The target is a bacterial phosphohydrolase.

Target sequence: MVAFSAALLLYRETDTGIEVLLGHPGGPFWARKDDGAWSIPKGEYQPDESAWDAARREFEEETGHRPPDGTPIDLGELRQPSGKRIHAYAMCGELDPATATSNTFDLEWPRGSGSFTSFPEIDRVEWFTTGEARSKLVTGQRPFIDRLEEGIT

Starting binder sequence: DEAERREHAIILVALLRKSPEAKRLFERAARLAGRRLEDLTGLELLDIAFEYDAADPSARREFREIFNGVENFEEMMEELRAQ

All structures and binding effects described here are computed, and experiments might show otherwise.

## Mutant 1: L32F/D56L

L32F/D56L reduces predicted target engagement relative to the starting design, which remains the template. Binder Leu32 originally rests against target Pro81 and Ser82, and binder Asp56 against target Ser82 and Lys84. The mutant cannot be placed reliably, so contacts do not explain the loss.

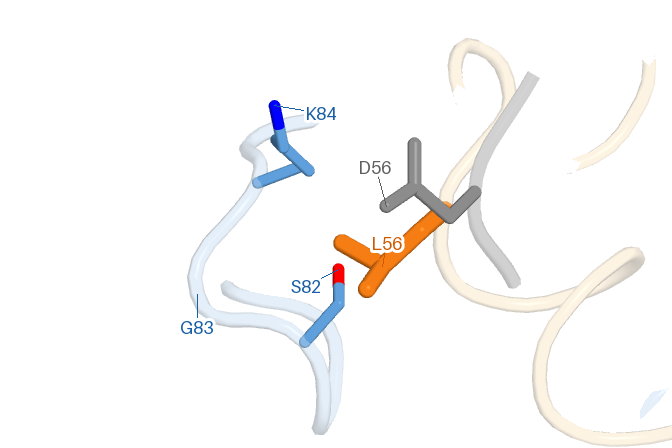
D56L overlaid on the template's pose near target Ser82, Gly83 and Lys84, with the old side chain gray, the new one orange and target residues blue. Each close-up shows one of several predicted models, with close polar atoms joined by dashes; only those that persist from model to model count as bonds in the text.

## Mutant 2: D1T/R5K

D1T/R5K yields a binder expected to grip the target less firmly than the template does. Threonine cannot form the salt bridge from binder Asp1 to target Arg32, while binder Lys5 retains a positive charge that lay near target Lys33. The new binding mode is uncertain.

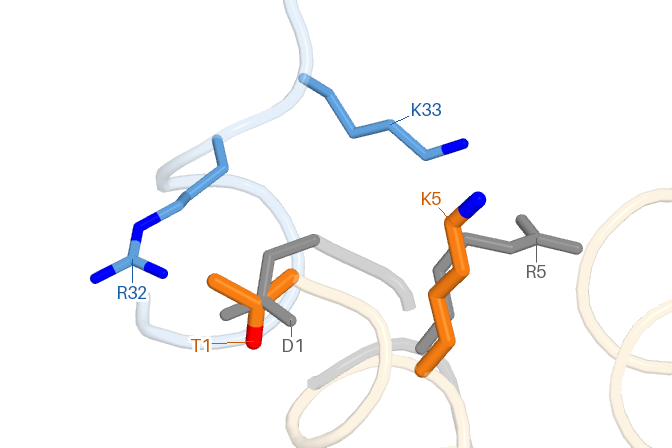
R5K and D1T overlaid on the template's pose, with target Arg32 and Lys33.

## Mutant 3: F50L/F67Y

Set against the template, F50L/F67Y shows far superior predicted binding and becomes the new template. In binder helix 3, Leu50 keeps phenylalanine's contacts with target Phe29, Trp30 and Lys33. In helix 4, Tyr67 preserves packing against target Phe29, Leu107, Trp109 and Arg111 and adds a hydrogen bond to the target Glu108 backbone. Its hydroxyl plausibly anchors an already well-placed ring, although neither change is tested alone.

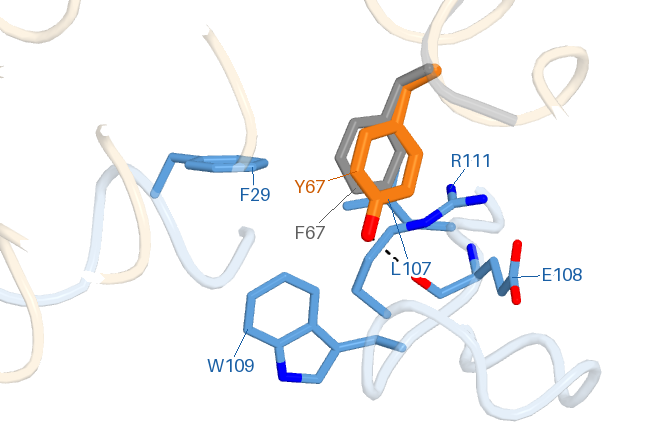
F67Y with target Phe29, Leu107, Glu108, Trp109 and Arg111.

## Mutant 4: A55E/R64A

With A55E/R64A, modelled engagement falls far below that of the template. Binder Glu55 gains hydrogen bonds to target Ser82, but truncating binder Arg64 removes a salt bridge to target Glu121 and most packing against target Phe105 and Leu107. Binder Ser58 also loses its hydrogen bonds to the target. These losses may outweigh the new bonds.

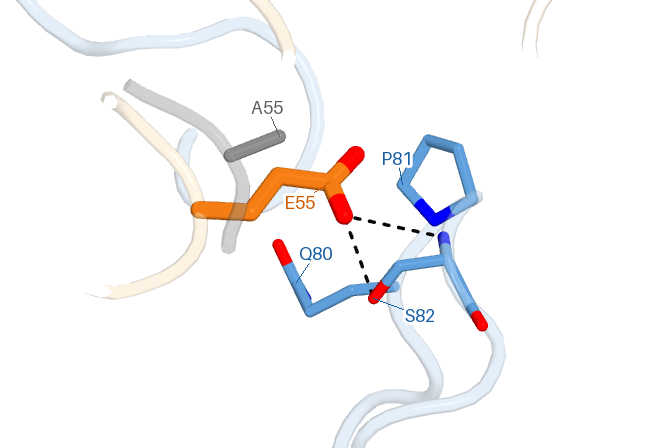
A55E with target Gln80, Pro81 and Ser82.

## Mutant 5: F63Q

F63Q gives a binder predicted to hold the target far less firmly than the template does. Binder Phe63, in helix 4, lies against target Phe29, and with glutamine no dependable complex emerges. This single change suggests that a polar amide cannot replace the contact between the two rings.

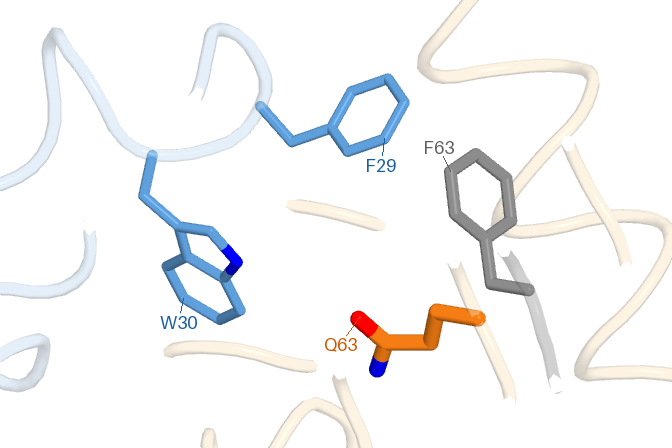
F63Q with target Phe29 and Trp30.

## Mutant 6: I11Q/L50Y

Compared with the template, I11Q/L50Y is far inferior in computed binding. Binder Ile11, in helix 1, contacts target Phe29, Trp109 and Arg111, while binder Leu50 meets target Phe29 and Trp30. The mutant's placement is unresolved, but added polarity or crowding around these aromatic rings could be responsible.

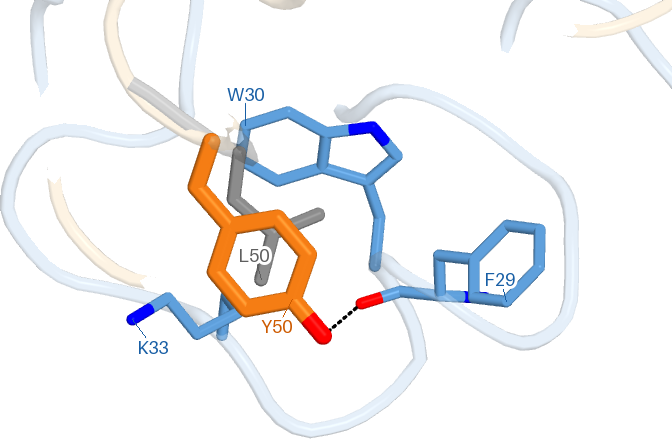
L50Y with target Phe29, Trp30 and Lys33.

## Mutant 7: L12F/E74M

L12F/E74M leaves predicted engagement comparable to the template's and is not carried forward. Binder Phe12 sits more closely against target Phe29 than leucine did, and binder Met74 extends a marginal contact with target Gly112 into packing on it and Arg111. Losses elsewhere, including that between binder Tyr67 and target Trp109, may offset these gains.

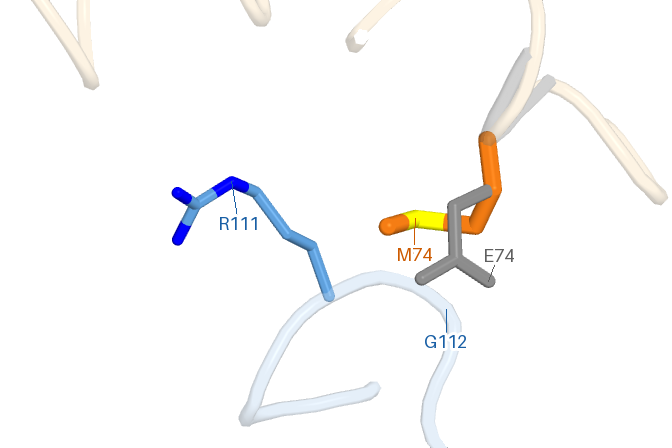
E74M with target Arg111 and Gly112.

## Mutant 8: D53M

D53M yields a binder modelled to grip far more firmly than the template, which it replaces. Binder Asp53, in helix 3, both touches and hydrogen-bonds to target Trp30. Methionine gives up that bond, but its flexible nonpolar chain probably suits the indole ring better. Backbone hydrogen bonds also appear from binder Leu50 to target Trp30 and from binder Ala55 to target Lys42, suggesting a better-seated helix.

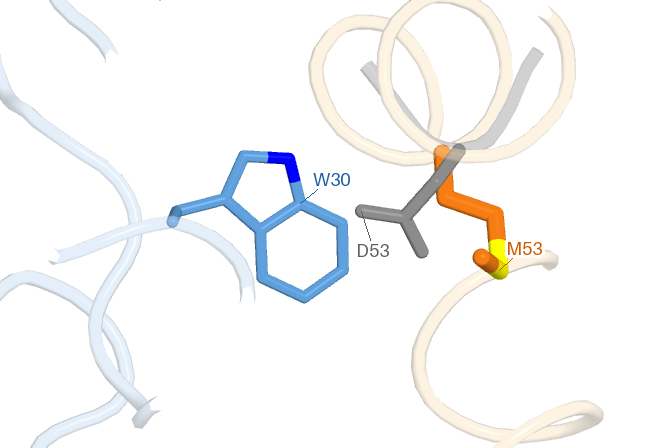
D53M with target Trp30.

## Mutant 9: H8M/L50F

Against the updated template, H8M/L50F has far inferior predicted binding. Binder His8 leans on target Phe29, whereas methionine only grazes it. Binder Phe50 keeps leucine's contacts, but binder Ile11 loses target Trp109. Helix 1 may engage less well, through either change or both.

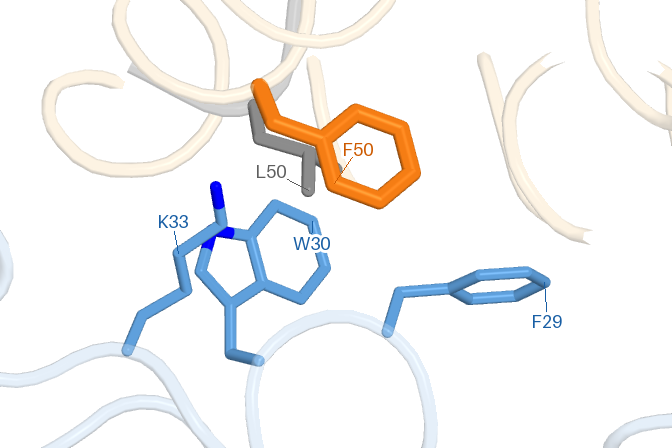
L50F with target Phe29, Trp30 and Lys33.

## Mutant 10: E4P/R64F

E4P/R64F has little net effect on computed engagement, and the template is retained. At binder position 4, a salt bridge to target Arg32 gives way to packing. Binder Phe64 loses the bridge to target Glu121 but still covers target Phe105 and Leu107 and also reaches Trp30. Taken with the alanine in mutant 4, this suggests that bulk matters more than charge at position 64.

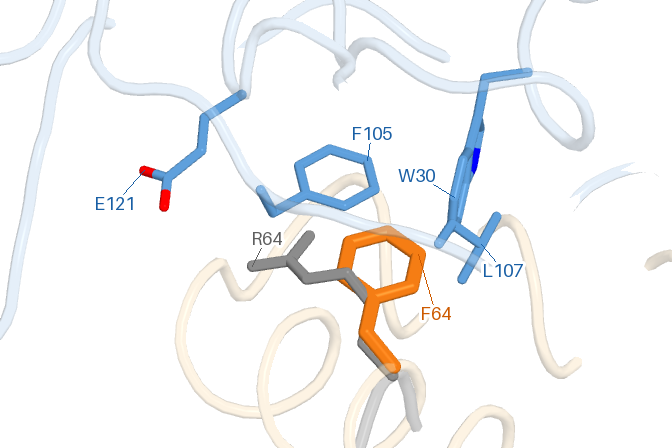
R64F with target Trp30, Phe105, Leu107 and Glu121.

## Mutant 11: P57I/E74D

P57I/E74D produces a binder expected to hold about as firmly as the template, which is kept. Binder Ile57 rests on target Glu121, which proline scarcely reached. The shorter binder Asp74 withdraws from both the like charge of target Glu108 and the contact with Gly112. These effects appear minor or compensating.

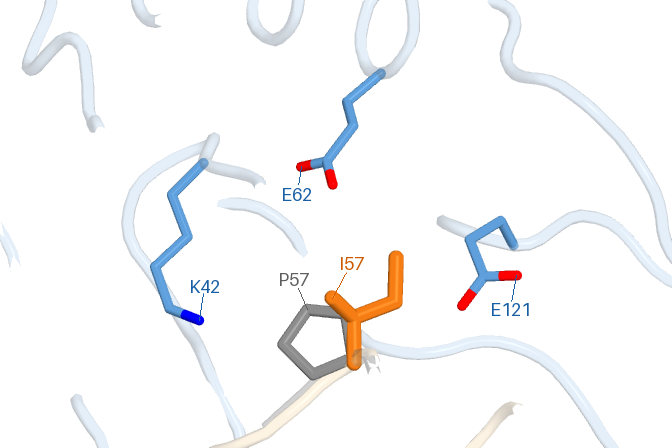
P57I with target Lys42, Glu62 and Glu121.

## Mutant 12: D47N

When D47N is compared with the template, its predicted binding is essentially indistinguishable, and it is not adopted. Neutralizing binder Asp47 in helix 3 removes a salt bridge to target Lys33. That pair seems to contribute little, as is common where water competes for charged groups.

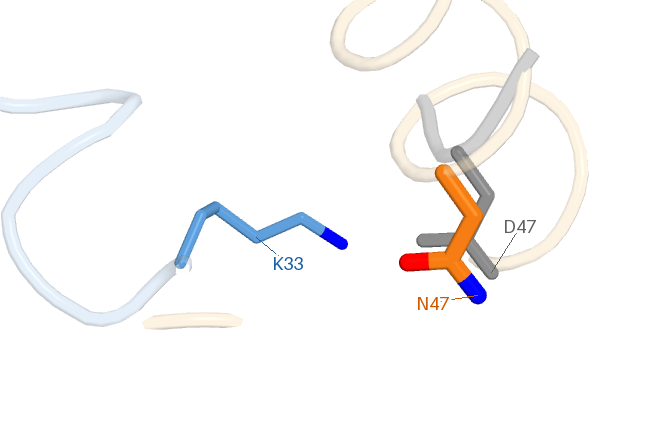
D47N with target Lys33.

## Mutant 13: L50I/R60S

L50I/R60S lowers modelled engagement relative to the template. Binder Ile50 maintains contact with target Phe29 and Trp30. Binder Arg60, in helix 4, lies along target Pro25 and Trp30 and pairs with Glu121, and serine gives up nearly all of this. The contacts point toward position 60, though the changes are not separated.

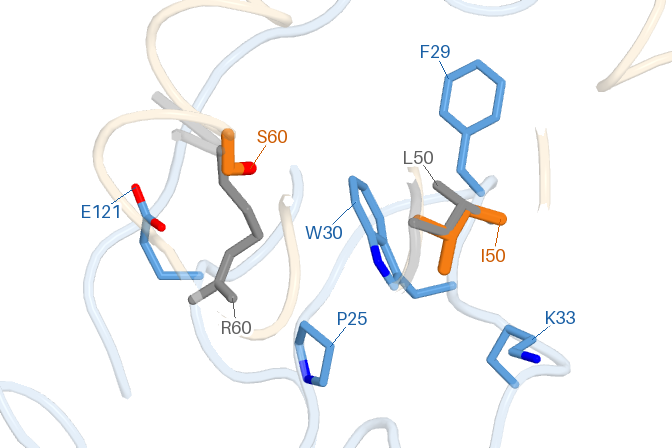
L50I and R60S with target Pro25, Phe29, Trp30, Lys33 and Glu121.

## Mutant 14: H8L/R64F

H8L/R64F yields a predicted grip about as firm as the template's, so the template stands. Binder Leu8 preserves histidine's contact with target Phe29 and adds Trp109. Binder Phe64 again covers target Trp30, Phe105 and Leu107, while binder Arg61 takes over pairing with target Glu121. Both positions seem tolerant when packing is preserved.

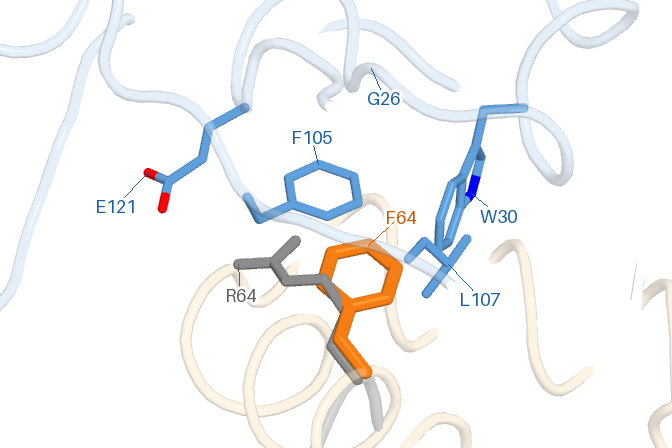
R64F with target Gly26, Trp30, Phe105, Leu107 and Glu121.

## Mutant 15: L32Y/V70Q

Set beside the template, L32Y/V70Q is far inferior in modelled binding. In the template, binder Leu32 meets target Pro81 and Ser82, and binder Val70 makes a backbone hydrogen bond to target Arg111. No reliable arrangement is obtained for the mutant. As in mutant 1, a ring at position 32 may be too bulky, but the accompanying change could also contribute.

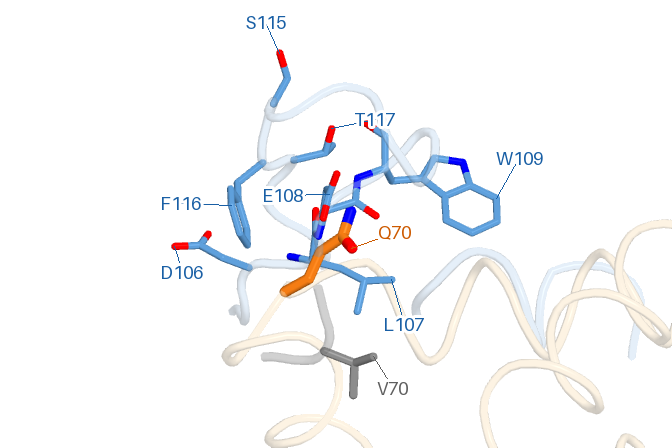
V70Q overlaid on the template's pose, with target Asp106 to Trp109 and Ser115 to Thr117.

## Mutant 16: I11V/R60M

Under I11V/R60M, predicted engagement is reduced relative to the template. The shorter binder Val11 keeps target Phe29 but no longer reaches Trp109. Binder Met60 keeps target Trp30 but loses Pro25 and the Glu121 salt bridge. As in mutant 13, the backbone bond from binder Ala55 to target Lys42 disappears, hinting that Arg60 supports the neighbouring interface.

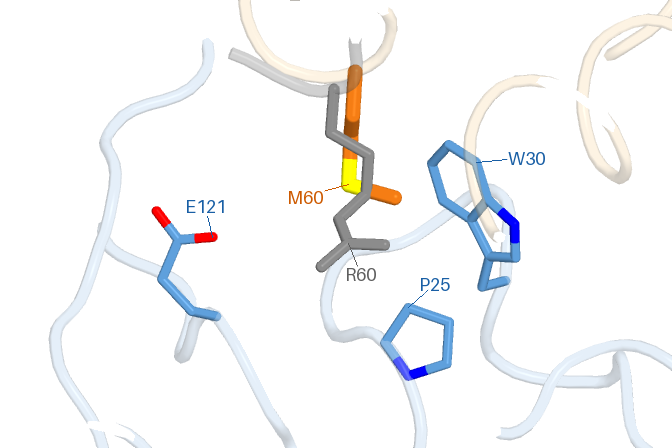
R60M with target Pro25, Trp30 and Glu121.

## Mutant 17: M53Q

M53Q gives a binder computed to grip far less firmly than the template. Binder Gln53 still touches target Trp30, but the backbone bond from binder Leu50 to that tryptophan is lost. Glutamine resembles methionine in length, so this result and the earlier aspartate both imply a preference for a nonpolar side chain.

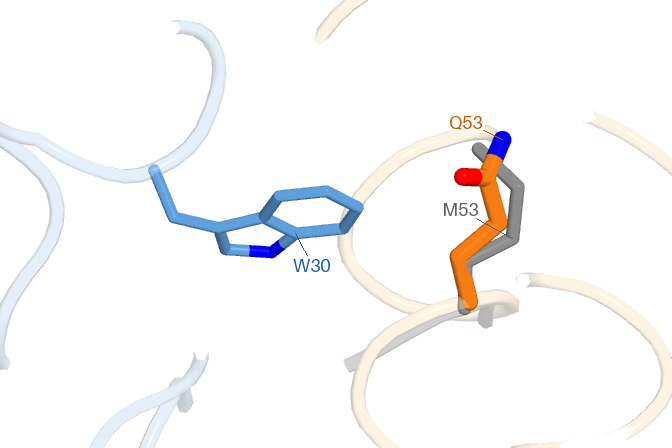
M53Q with target Trp30.

## Mutant 18: L32A/F73I

Judged against the template, L32A/F73I has superior predicted binding and is carried forward. Binder Ala32, in helix 2, keeps target Pro81 but releases Ser82, which binder Tyr52 now contacts. In helix 5, binder Ile73 preserves packing on target Arg111. Binder Glu74 gains a salt bridge to that arginine, and binder Glu51 a hydrogen bond to target Thr139. One or both smaller side chains may let their neighbours settle closer.

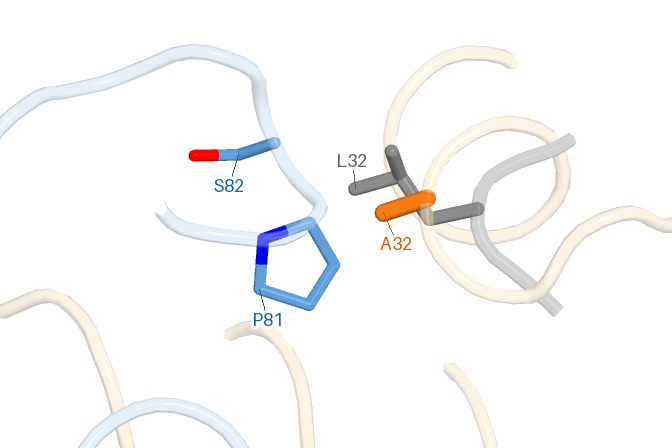
L32A with target Pro81 and Ser82.

## Mutant 19: L12F/D56I

L12F/D56I gives computed engagement comparable to the new template's and is not retained. Binder position 12 contacts target Phe29 with either side chain. Replacing binder Asp56 removes both a like charge near target Glu44 and a salt bridge to target Lys84, effects that may cancel.

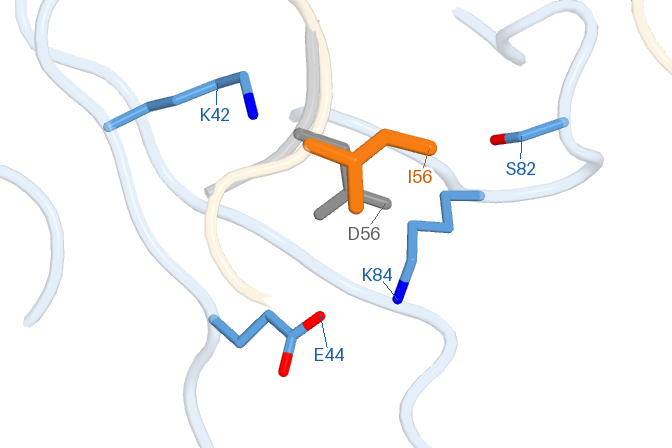
D56I with target Lys42, Glu44, Ser82 and Lys84.

## Final design and interface preferences

The best design is mutant 18, which carries L32A/F50L/D53M/F67Y/F73I and is predicted to bind far better than the start.

Final binder sequence: DEAERREHAIILVALLRKSPEAKRLFERAARAAGRRLEDLTGLELLDIALEYMAADPSARREFREIYNGVENIEEMMEELRAQ

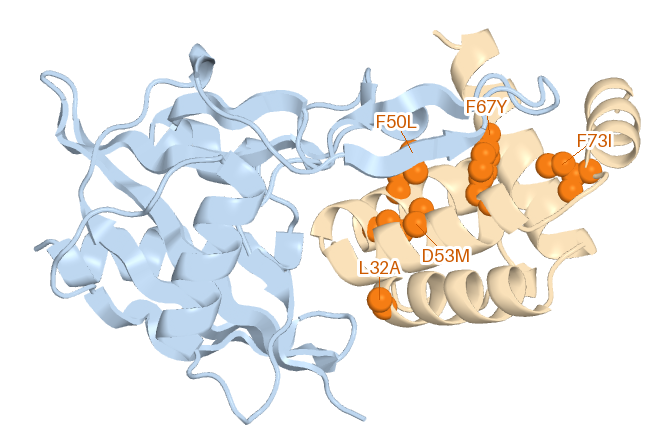
The final complex, with the target pale blue, the binder pale orange and side chains that differ from the start as orange spheres.

The predictions favor nonpolar packing around target Phe29 and Trp30, most clearly from binder Met53 and Phe63, both tested by single changes. Paired changes also support binder Leu50 on this patch, Ile11 spanning target Phe29 and Trp109, and Tyr67 combining ring packing with a hydrogen bond to the target Glu108 backbone. Binder position 60 appears to prefer arginine, which both packs and pairs with target Glu121, while position 64 accepts arginine or phenylalanine over target Phe105 and Leu107. The smaller Ala32 and Ile73 are favored together.

The predictions argue against polar replacements at binder positions 53 and 63 and, less directly, against aromatic rings at 32 and 50 or shortened side chains at 11, 60 and 64. The salt bridges from binder positions 4 and 47 appear dispensable, and extra hydrophobic bulk at 12, 56, 57 or 74 brings no predicted gain in the combinations examined.